The target is a MoaF-like domain-containing protein from Pseudonocardiaceae.

Target sequence: MAAQLVGKTFAADLGPLQVRCTYESATRMTFVVTSGAGMTADGHTETVDVEIVEIRPQVYLVSWQEADGATVVHVEDLAASTLQSIVTLDGRLHRLTGTIKEI

Starting binder sequence: MDREVEEFLRRAERFIDEYGKANPEAKRELRRQIRGFRRFMRERGFSSENMPTGVELYLTRLGREMREHLGLDADPELRKLKERILRRYR

Predicted structure:
Amino acid sequence: MAAQLVGKTFAADLGPLQVRCTYESATRMTFVVTSGAGMTADGHTETVDVEIVEIRPQVYLVSWQEADGATVVHVEDLAASTLQSIVTLDGRLHRLTGTIKEI
Amino acid sequence: MDREVEEFLRRAERFIDEYGKANPEAKRELRRQIRGFRRFMRERGFSSENMPTGVELYLTRLGREMREHLGLDADPELRKLKERILRRYR
């Protein structure tokens, strides 16, 4: 199940977007933008309701809605330390790839 | 910086100055965002695999902010320029 994420904090590096994600429970996550490319204030913090699906051991599909209307889907591969991120906002889908690691 | 992105930012600044007179707080915030983006682009360049996508995200969010605070919907030419940039950056 999602036990590998709960109670832990991860650093996600997507290049122009860098975030720290803390999984407070199997349904709640708080993220802090640590680098937002001038668009999102560094330090911006939001707590979201997440859905976590274990695709296979150490690989998680995580999805949530943000207050600004963005829909976010992550595929977090903890074994490979890789992250695929899909952000849909204002009718447009954006795909970012990067790394994720526990800190 | 990509020439068309810089042109968009300059047009956006002119639009913000003209239509932001009645909302100086929104004007200041939007100009601050543009300054931050210019600094980010100067420092990071386009070497990251995700940089074209990051520019797309930025332009989308900026357009939304301008629409919501300044009525950008009344400037279809700025919207067309944004869409041209987004097609090119893919």
């Amino acid at each position: 199940m999602a036990a590998q994420l709960v109670g832990k904090t991860f650093a996600a590096d997507l290049g122009p977007l860098q975030v720290r994600c803390t999984y407070e429970s199997a349904t709640r996550m708080t993220f802090v933008v640590t680098s937002g490319a001038g668009m999102t204030a560094d330090g911006h913090t939001e707590t979201v309701d997440v859905e976590i699906v274990e695709i296979r051991p150490q690989v998680y599909l995580v999805s949530w809605q943000e207050a600004d209307g963005a829909t976010v889907v992550h595929v977090e591969d903890l074994a490979a330390s890789t992250l695929q991120s899909i952000v849909t906002l204002d009718g447009r889908l954006h795909r970012l790839t990067g790394t994720i690691k526990e800190i | 910086m990509d020439r068309e992105v810089e042109e968009f930012l300059r047009r956006a600044e002119r639009f913000i100055d003209e239509y932001g007179k009645a909302n100086p707080e929104a004007k200041r915030e939007l100009r601050r965002q543009i300054r931050g983006f210019r600094r980010f682009m100067r420092e990071r360049g386009f070497s990251s695999e995700n940089m074209p996508t990051g520019v797309e995200l930025y332009l989308t969010r900026l357009g939304r902010e301008m629409r919501e605070h300044l009525g950008l919907d009344a400037d279809p030419e700025l919207r067309k320029l944004k869409e041209r940039i987004l097609r090119r950056y893919r």

All structures and outcomes here come from computational predictions of the interface, and none has been confirmed by experiment.

What does L57I, in the binder's third helix, do to the starting design?

Prediction: The calculation disfavors it. The swap keeps a hydrophobic side chain but moves its branch closer to the backbone. Neither design can be placed reliably on the target, so contacts cannot explain the difference. The starting design remains the parent sequence, meaning the best design so far, from which each variant is made.

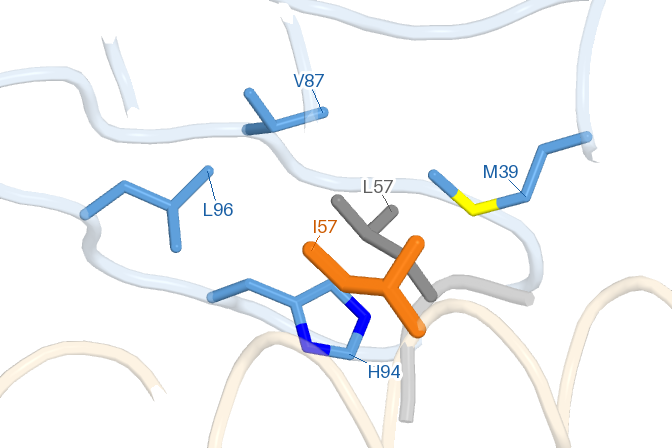
L57I, with the old side chain in gray, the new one in orange, and target residues M39, V87, H94 and L96 in blue. Here and below, any dashes link polar atoms that lie close in one sampled model; only those that persist from model to model count as bonds in the text.

How does R64N, further along the same helix, fare?

Prediction: The calculation is about neutral. The long, positive arginine has no dependable placement, while the shorter, uncharged asparagine is modelled with a hydrogen bond to target D90. That bond brings no clear advantage, and the swap is not kept.

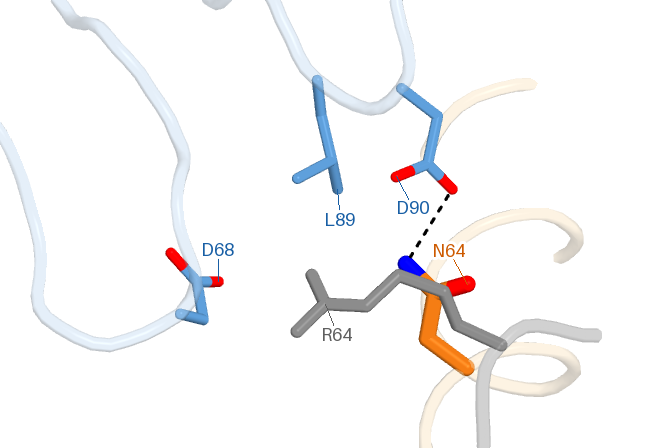
R64N with target residues D68, L89 and D90.

What happens with R61S, also in the third helix?

Prediction: This variant is disfavored. Serine gives up arginine's charge and most of its reach, but the binder's position is uncertain both before and after, so no particular contact can be blamed.

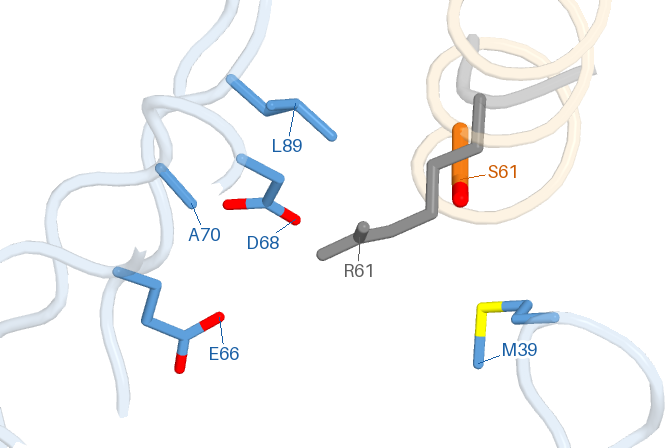
R61S with target residues M39, E66, D68, A70 and L89.

What if both of these arginines change together, as R61M/R64I?

Prediction: The pair is disfavored by the calculation. Two positive side chains on one face of the helix become hydrophobic, and still no reliable arrangement with the target emerges. The parent sequence stays as it is.

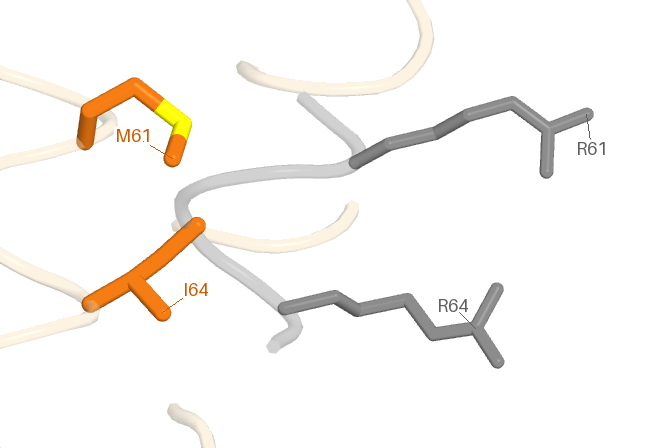
R61M/R64I, with the old binder laid onto the new pose and no target residue near enough to draw.

How does N50E/R64Y compare with the parent sequence?

Prediction: It is disfavored. The third helix gains a negative charge near its start and an aromatic ring further along. With the docking unresolved, the effect of either swap is unknown.

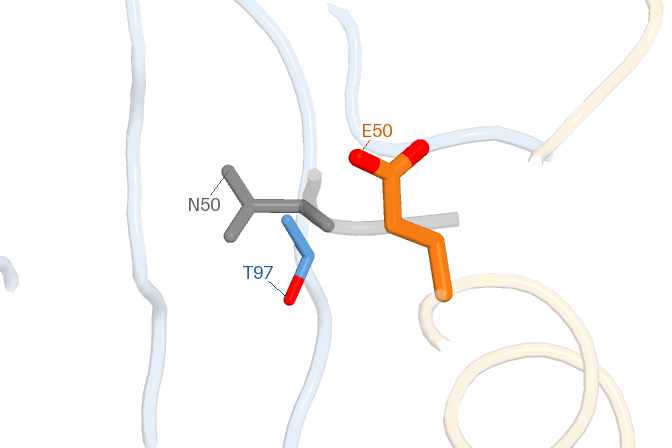
N50E with target T97, the old binder laid onto the new pose.

What comes of R44I/L57I?

Prediction: The calculation disfavors the combination, which puts an isoleucine in both the second and third helices. L57I is already disfavored alone, and R44I does not rescue it. There are no trustworthy contacts to interpret.

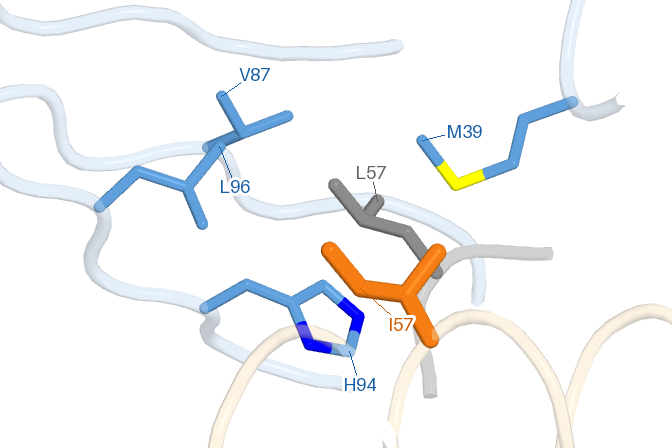
L57I with target residues M39, V87, H94 and L96.

What is the effect of L62I in the third helix?

Prediction: This swap is disfavored. Isoleucine generally suits a helix less well than leucine, which might matter here as at binder position 57, but the modelled complex is too uncertain to show a cause.

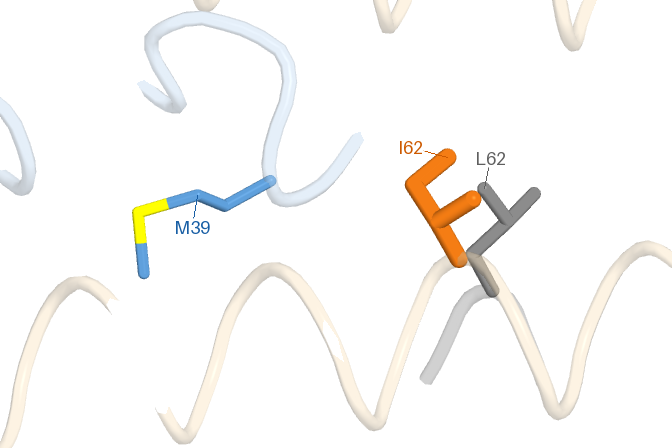
L62I with target M39.

What about two tyrosines, N50Y/T60Y?

Prediction: The variant is disfavored. Bulky rings replace two small polar side chains in the third helix. The binder has no settled position with or without them, so the reason remains open.

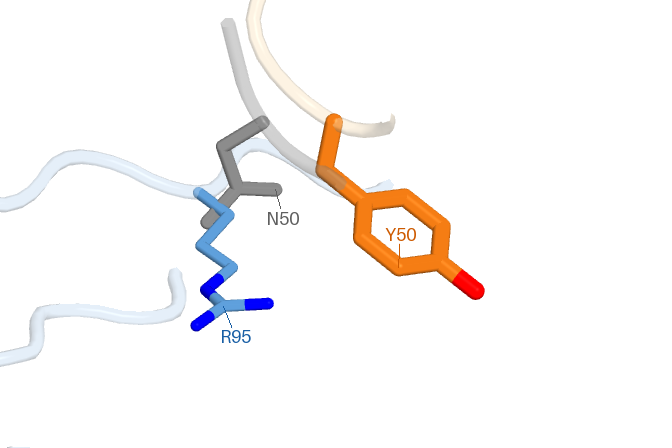
N50Y with target R95, the old binder laid onto the new pose.

How does the calculation treat G54F/R61K?

Prediction: It favors the pair, and this variant becomes the parent sequence. The binder, previously unsettled, now has a defined place on the target. In its third helix, F54 lies against target P16, A37 and M39, while K61 hydrogen-bonds to the backbone of target M39 and rests against M39 and L89.

Phenylalanine plausibly covers a nonpolar patch of target loops that glycine has no side chain to reach. Lysine offers both a hydrocarbon stem for packing and a tip that donates hydrogen bonds. Since the swaps arrive together, neither can take the credit alone.

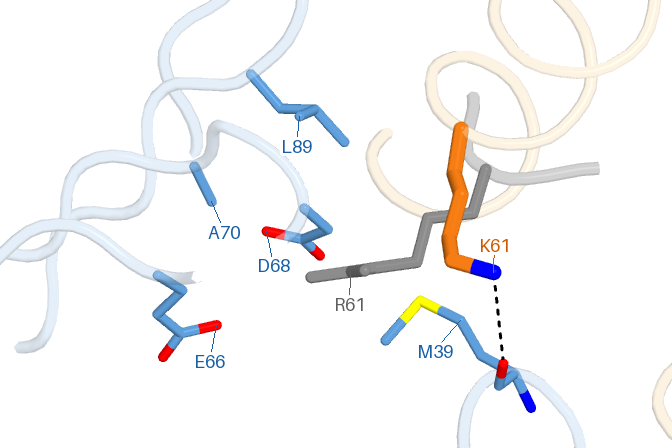
R61K with target residues M39, E66, D68, A70 and L89.

What does Y58F do, one helical turn beyond binder F54?

Prediction: It is strongly favored and is carried into the parent sequence. Both rings sit against target M39, and they differ only by tyrosine's hydroxyl. Elsewhere, binder K82 is no longer close to target R92, which separates two positive charges.

A purely nonpolar ring may suit the methionine better, since burying a hydroxyl without a partner is costly, and reduced charge repulsion may also help. Both are inferences, and the ring's unchanged contact does not by itself explain so large a gain.

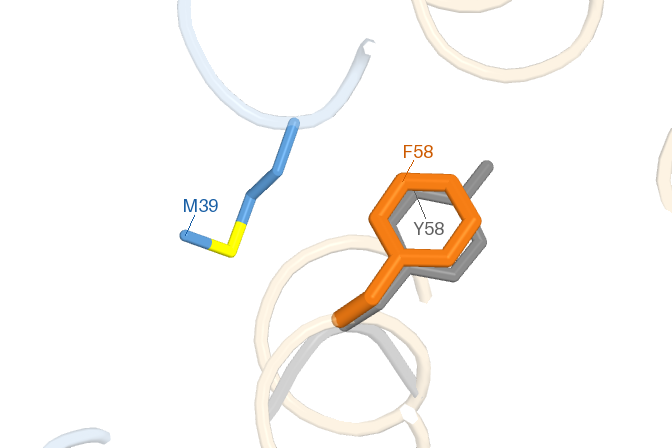
Y58F with target M39.

How does F40Y/N50D fare?

Prediction: The calculation strongly disfavors it. In the second helix, Y40 meets target P16 and A37 just as F40 does, but brings a hydroxyl to that nonpolar surface. In the third helix, N50 hydrogen-bonds to the backbones of target L14 and T97 and leans on L96. D50 keeps the L96 contact and the T97 backbone bond and adds another bond to T97, but loses the one to L14. Binder L57 also parts from target V87.

Asparagine can donate a hydrogen bond where charged aspartate only accepts, which could explain the lost link to L14. Either swap might be responsible for the drop, and neither is kept.

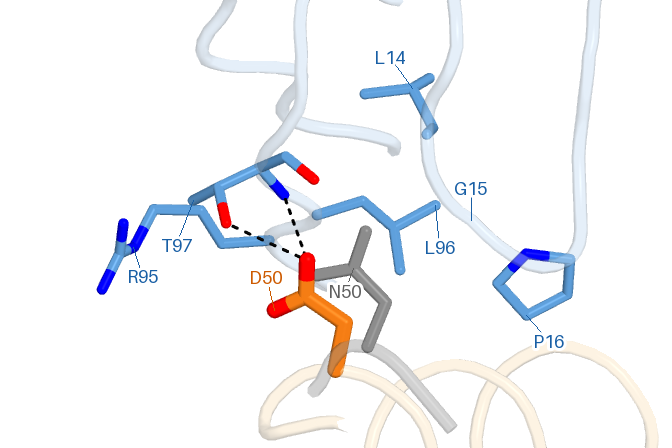
N50D with target residues L14, G15, P16, R95, L96 and T97.

What follows from F54L in the third helix?

Prediction: This swap is strongly disfavored. Phenylalanine covers target P16, A37 and M39. Leucine keeps P16 and M39, loses A37 and picks up L17 and L96, while binder S48 comes against target P16. The new contacts evidently do not compensate. A broad, flat ring probably fits these loops better than a smaller branched side chain, so hydrophobicity alone seems insufficient here.

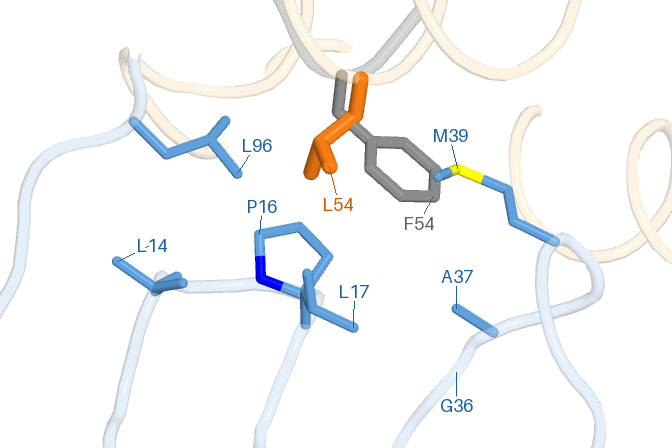
F54L with target residues L14, P16, L17, G36, A37, M39 and L96.

And F37M, in the binder's second helix?

Prediction: The calculation disfavors it by a wide margin. Phenylalanine and methionine both only graze target A37 and G38, so the contacts do not account for the result. The ring might support the binder's own fold, though that is conjecture. The parent sequence keeps F37.

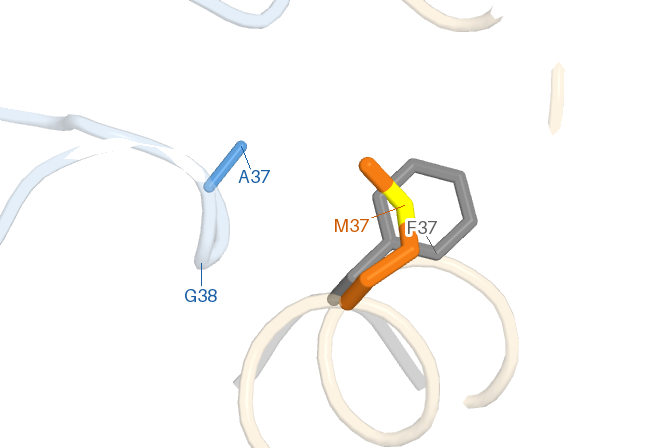
F37M with target residues A37 and G38.

What is the result of E56A/R90Q?

Prediction: The variant is favored and becomes the parent sequence. In the third helix, E56 forms a salt bridge with target R92 and lies against H94, whereas A56 merely brushes H94. At the binder's C-terminal end, R90 has a glancing contact with target L93, and Q90 has similarly faint ones with R92 and L93.

The contacts offer no clear reason for the gain. The result does show that a design can give up a modelled salt bridge and still improve, perhaps because exposed charges interact nearly as well with water as with each other.

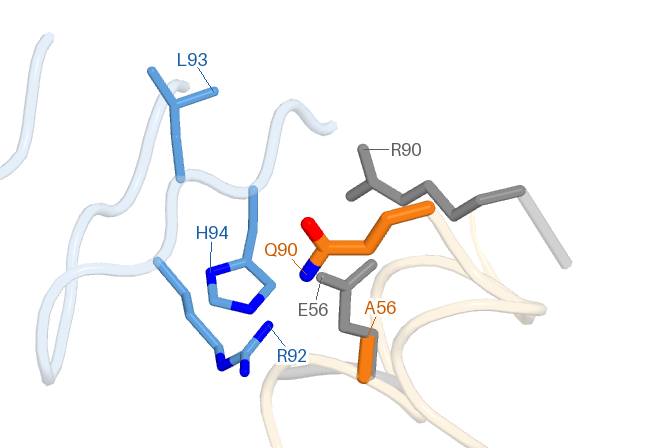
E56A/R90Q with target residues R92, L93 and H94.

What happens when Q90R restores the terminal arginine?

Prediction: The calculation is essentially indifferent. Glutamine skims target R92 and L93, and arginine skims only R92. Because this variant retains A56, it separates the two preceding swaps and points to E56A as the likely source of their gain. The parent sequence keeps Q90.

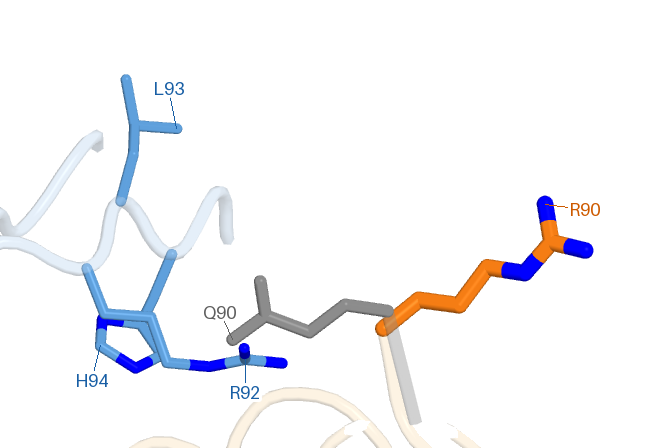
Q90R with target residues R92, L93 and H94.

How does R32V/F40L, in the second helix, compare?

Prediction: It is disfavored. R32 reaches target A41, while the shorter valine makes no consistent contact with the target. L40 still meets P16 and A37, as F40 does, but binder L57 loses touch with target V87.

That same contact disappears in F40Y/N50D, hinting that F40 helps seat the binder. Position 40 changes alongside another swap in both cases, however, and the lost A41 contact may matter here too. Neither swap is adopted.

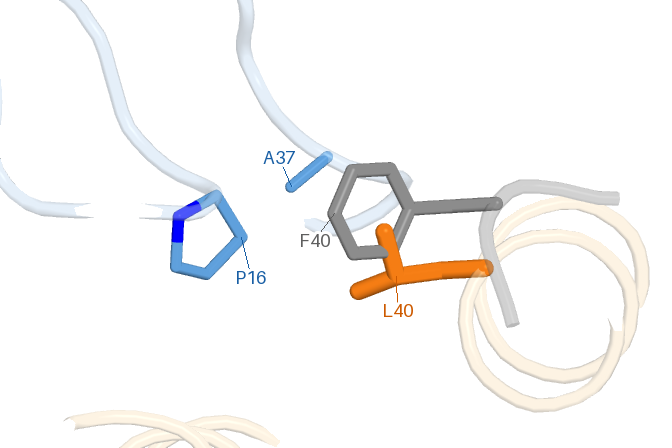
F40L with target residues P16 and A37.

What does the calculation make of T53S/L86I?

Prediction: It neither favors nor disfavors the pair to any clear degree. In the third helix, T53 rests on target H94 and L96, while serine, one methyl group smaller, instead hydrogen-bonds to the backbone of R95. In the fourth helix, leucine and isoleucine at position 86 both lie against target R92. Binder Q90 also gains a hydrogen bond to target H94. The new polar bonds may roughly offset the lost packing, and the parent sequence is unchanged.

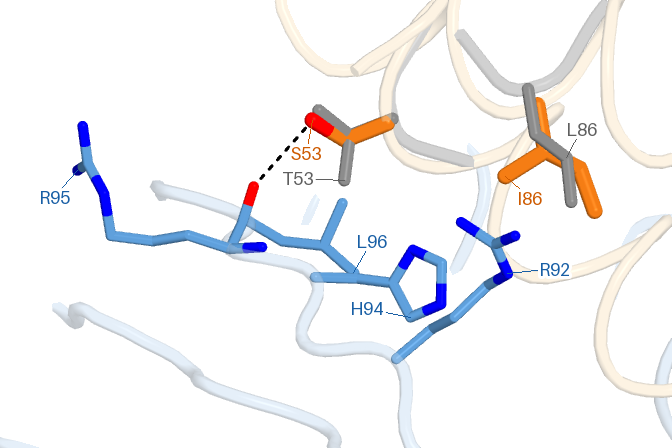
T53S/L86I with target residues R92, H94, R95 and L96.

Which design comes out best overall?

It is the one carrying G54F/E56A/Y58F/R61K/R90Q. The calculation strongly favors it over the starting design and models its interface with confidence.

Final binder sequence: MDREVEEFLRRAERFIDEYGKANPEAKRELRRQIRGFRRFMRERGFSSENMPTFVALFLTKLGREMREHLGLDADPELRKLKERILRRYQ

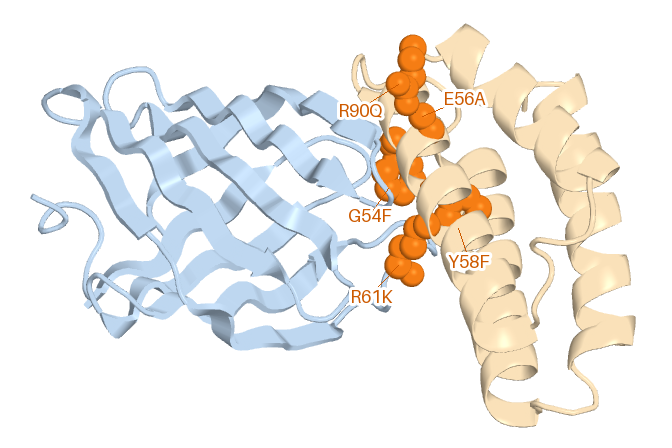
The whole final complex, with the target in pale blue, the binder in pale orange, and the side chains that differ from the start as orange spheres.

What does this target want from a binder?

The predictions favor a nonpolar face on the binder's third helix, supported by the second. Binder F40, M51 and F54 gather around target P16, with the two rings also reaching A37, while F54, L57, F58 and K61 surround target M39. The clearest preferences are for phenylalanine over leucine at binder position 54 and over tyrosine at 58. Binder T53, L57 and T60 extend the packing onto the target's strands, across V87, L89, R92, H94 and L96.

Polar contacts border this patch. Binder N50 hydrogen-bonds to the backbones of target L14 and T97, E49 to T97, K61 to the backbone of M39, and R64 to that of D68. Binder R67 and E83 form salt bridges with target D90 and R92, respectively. Small, uncharged alanine appears preferable to glutamate at binder position 56. Position 90 accepts glutamine or arginine, and T53S/L86I is tolerated as a pair.

The predictions argue against shrinking binder F54 to leucine, returning the hydroxyl to F58, or replacing F37 with methionine, marginal though its target contact is. They also favor retaining R32, F40 and N50, although the evidence for those three comes only from paired swaps.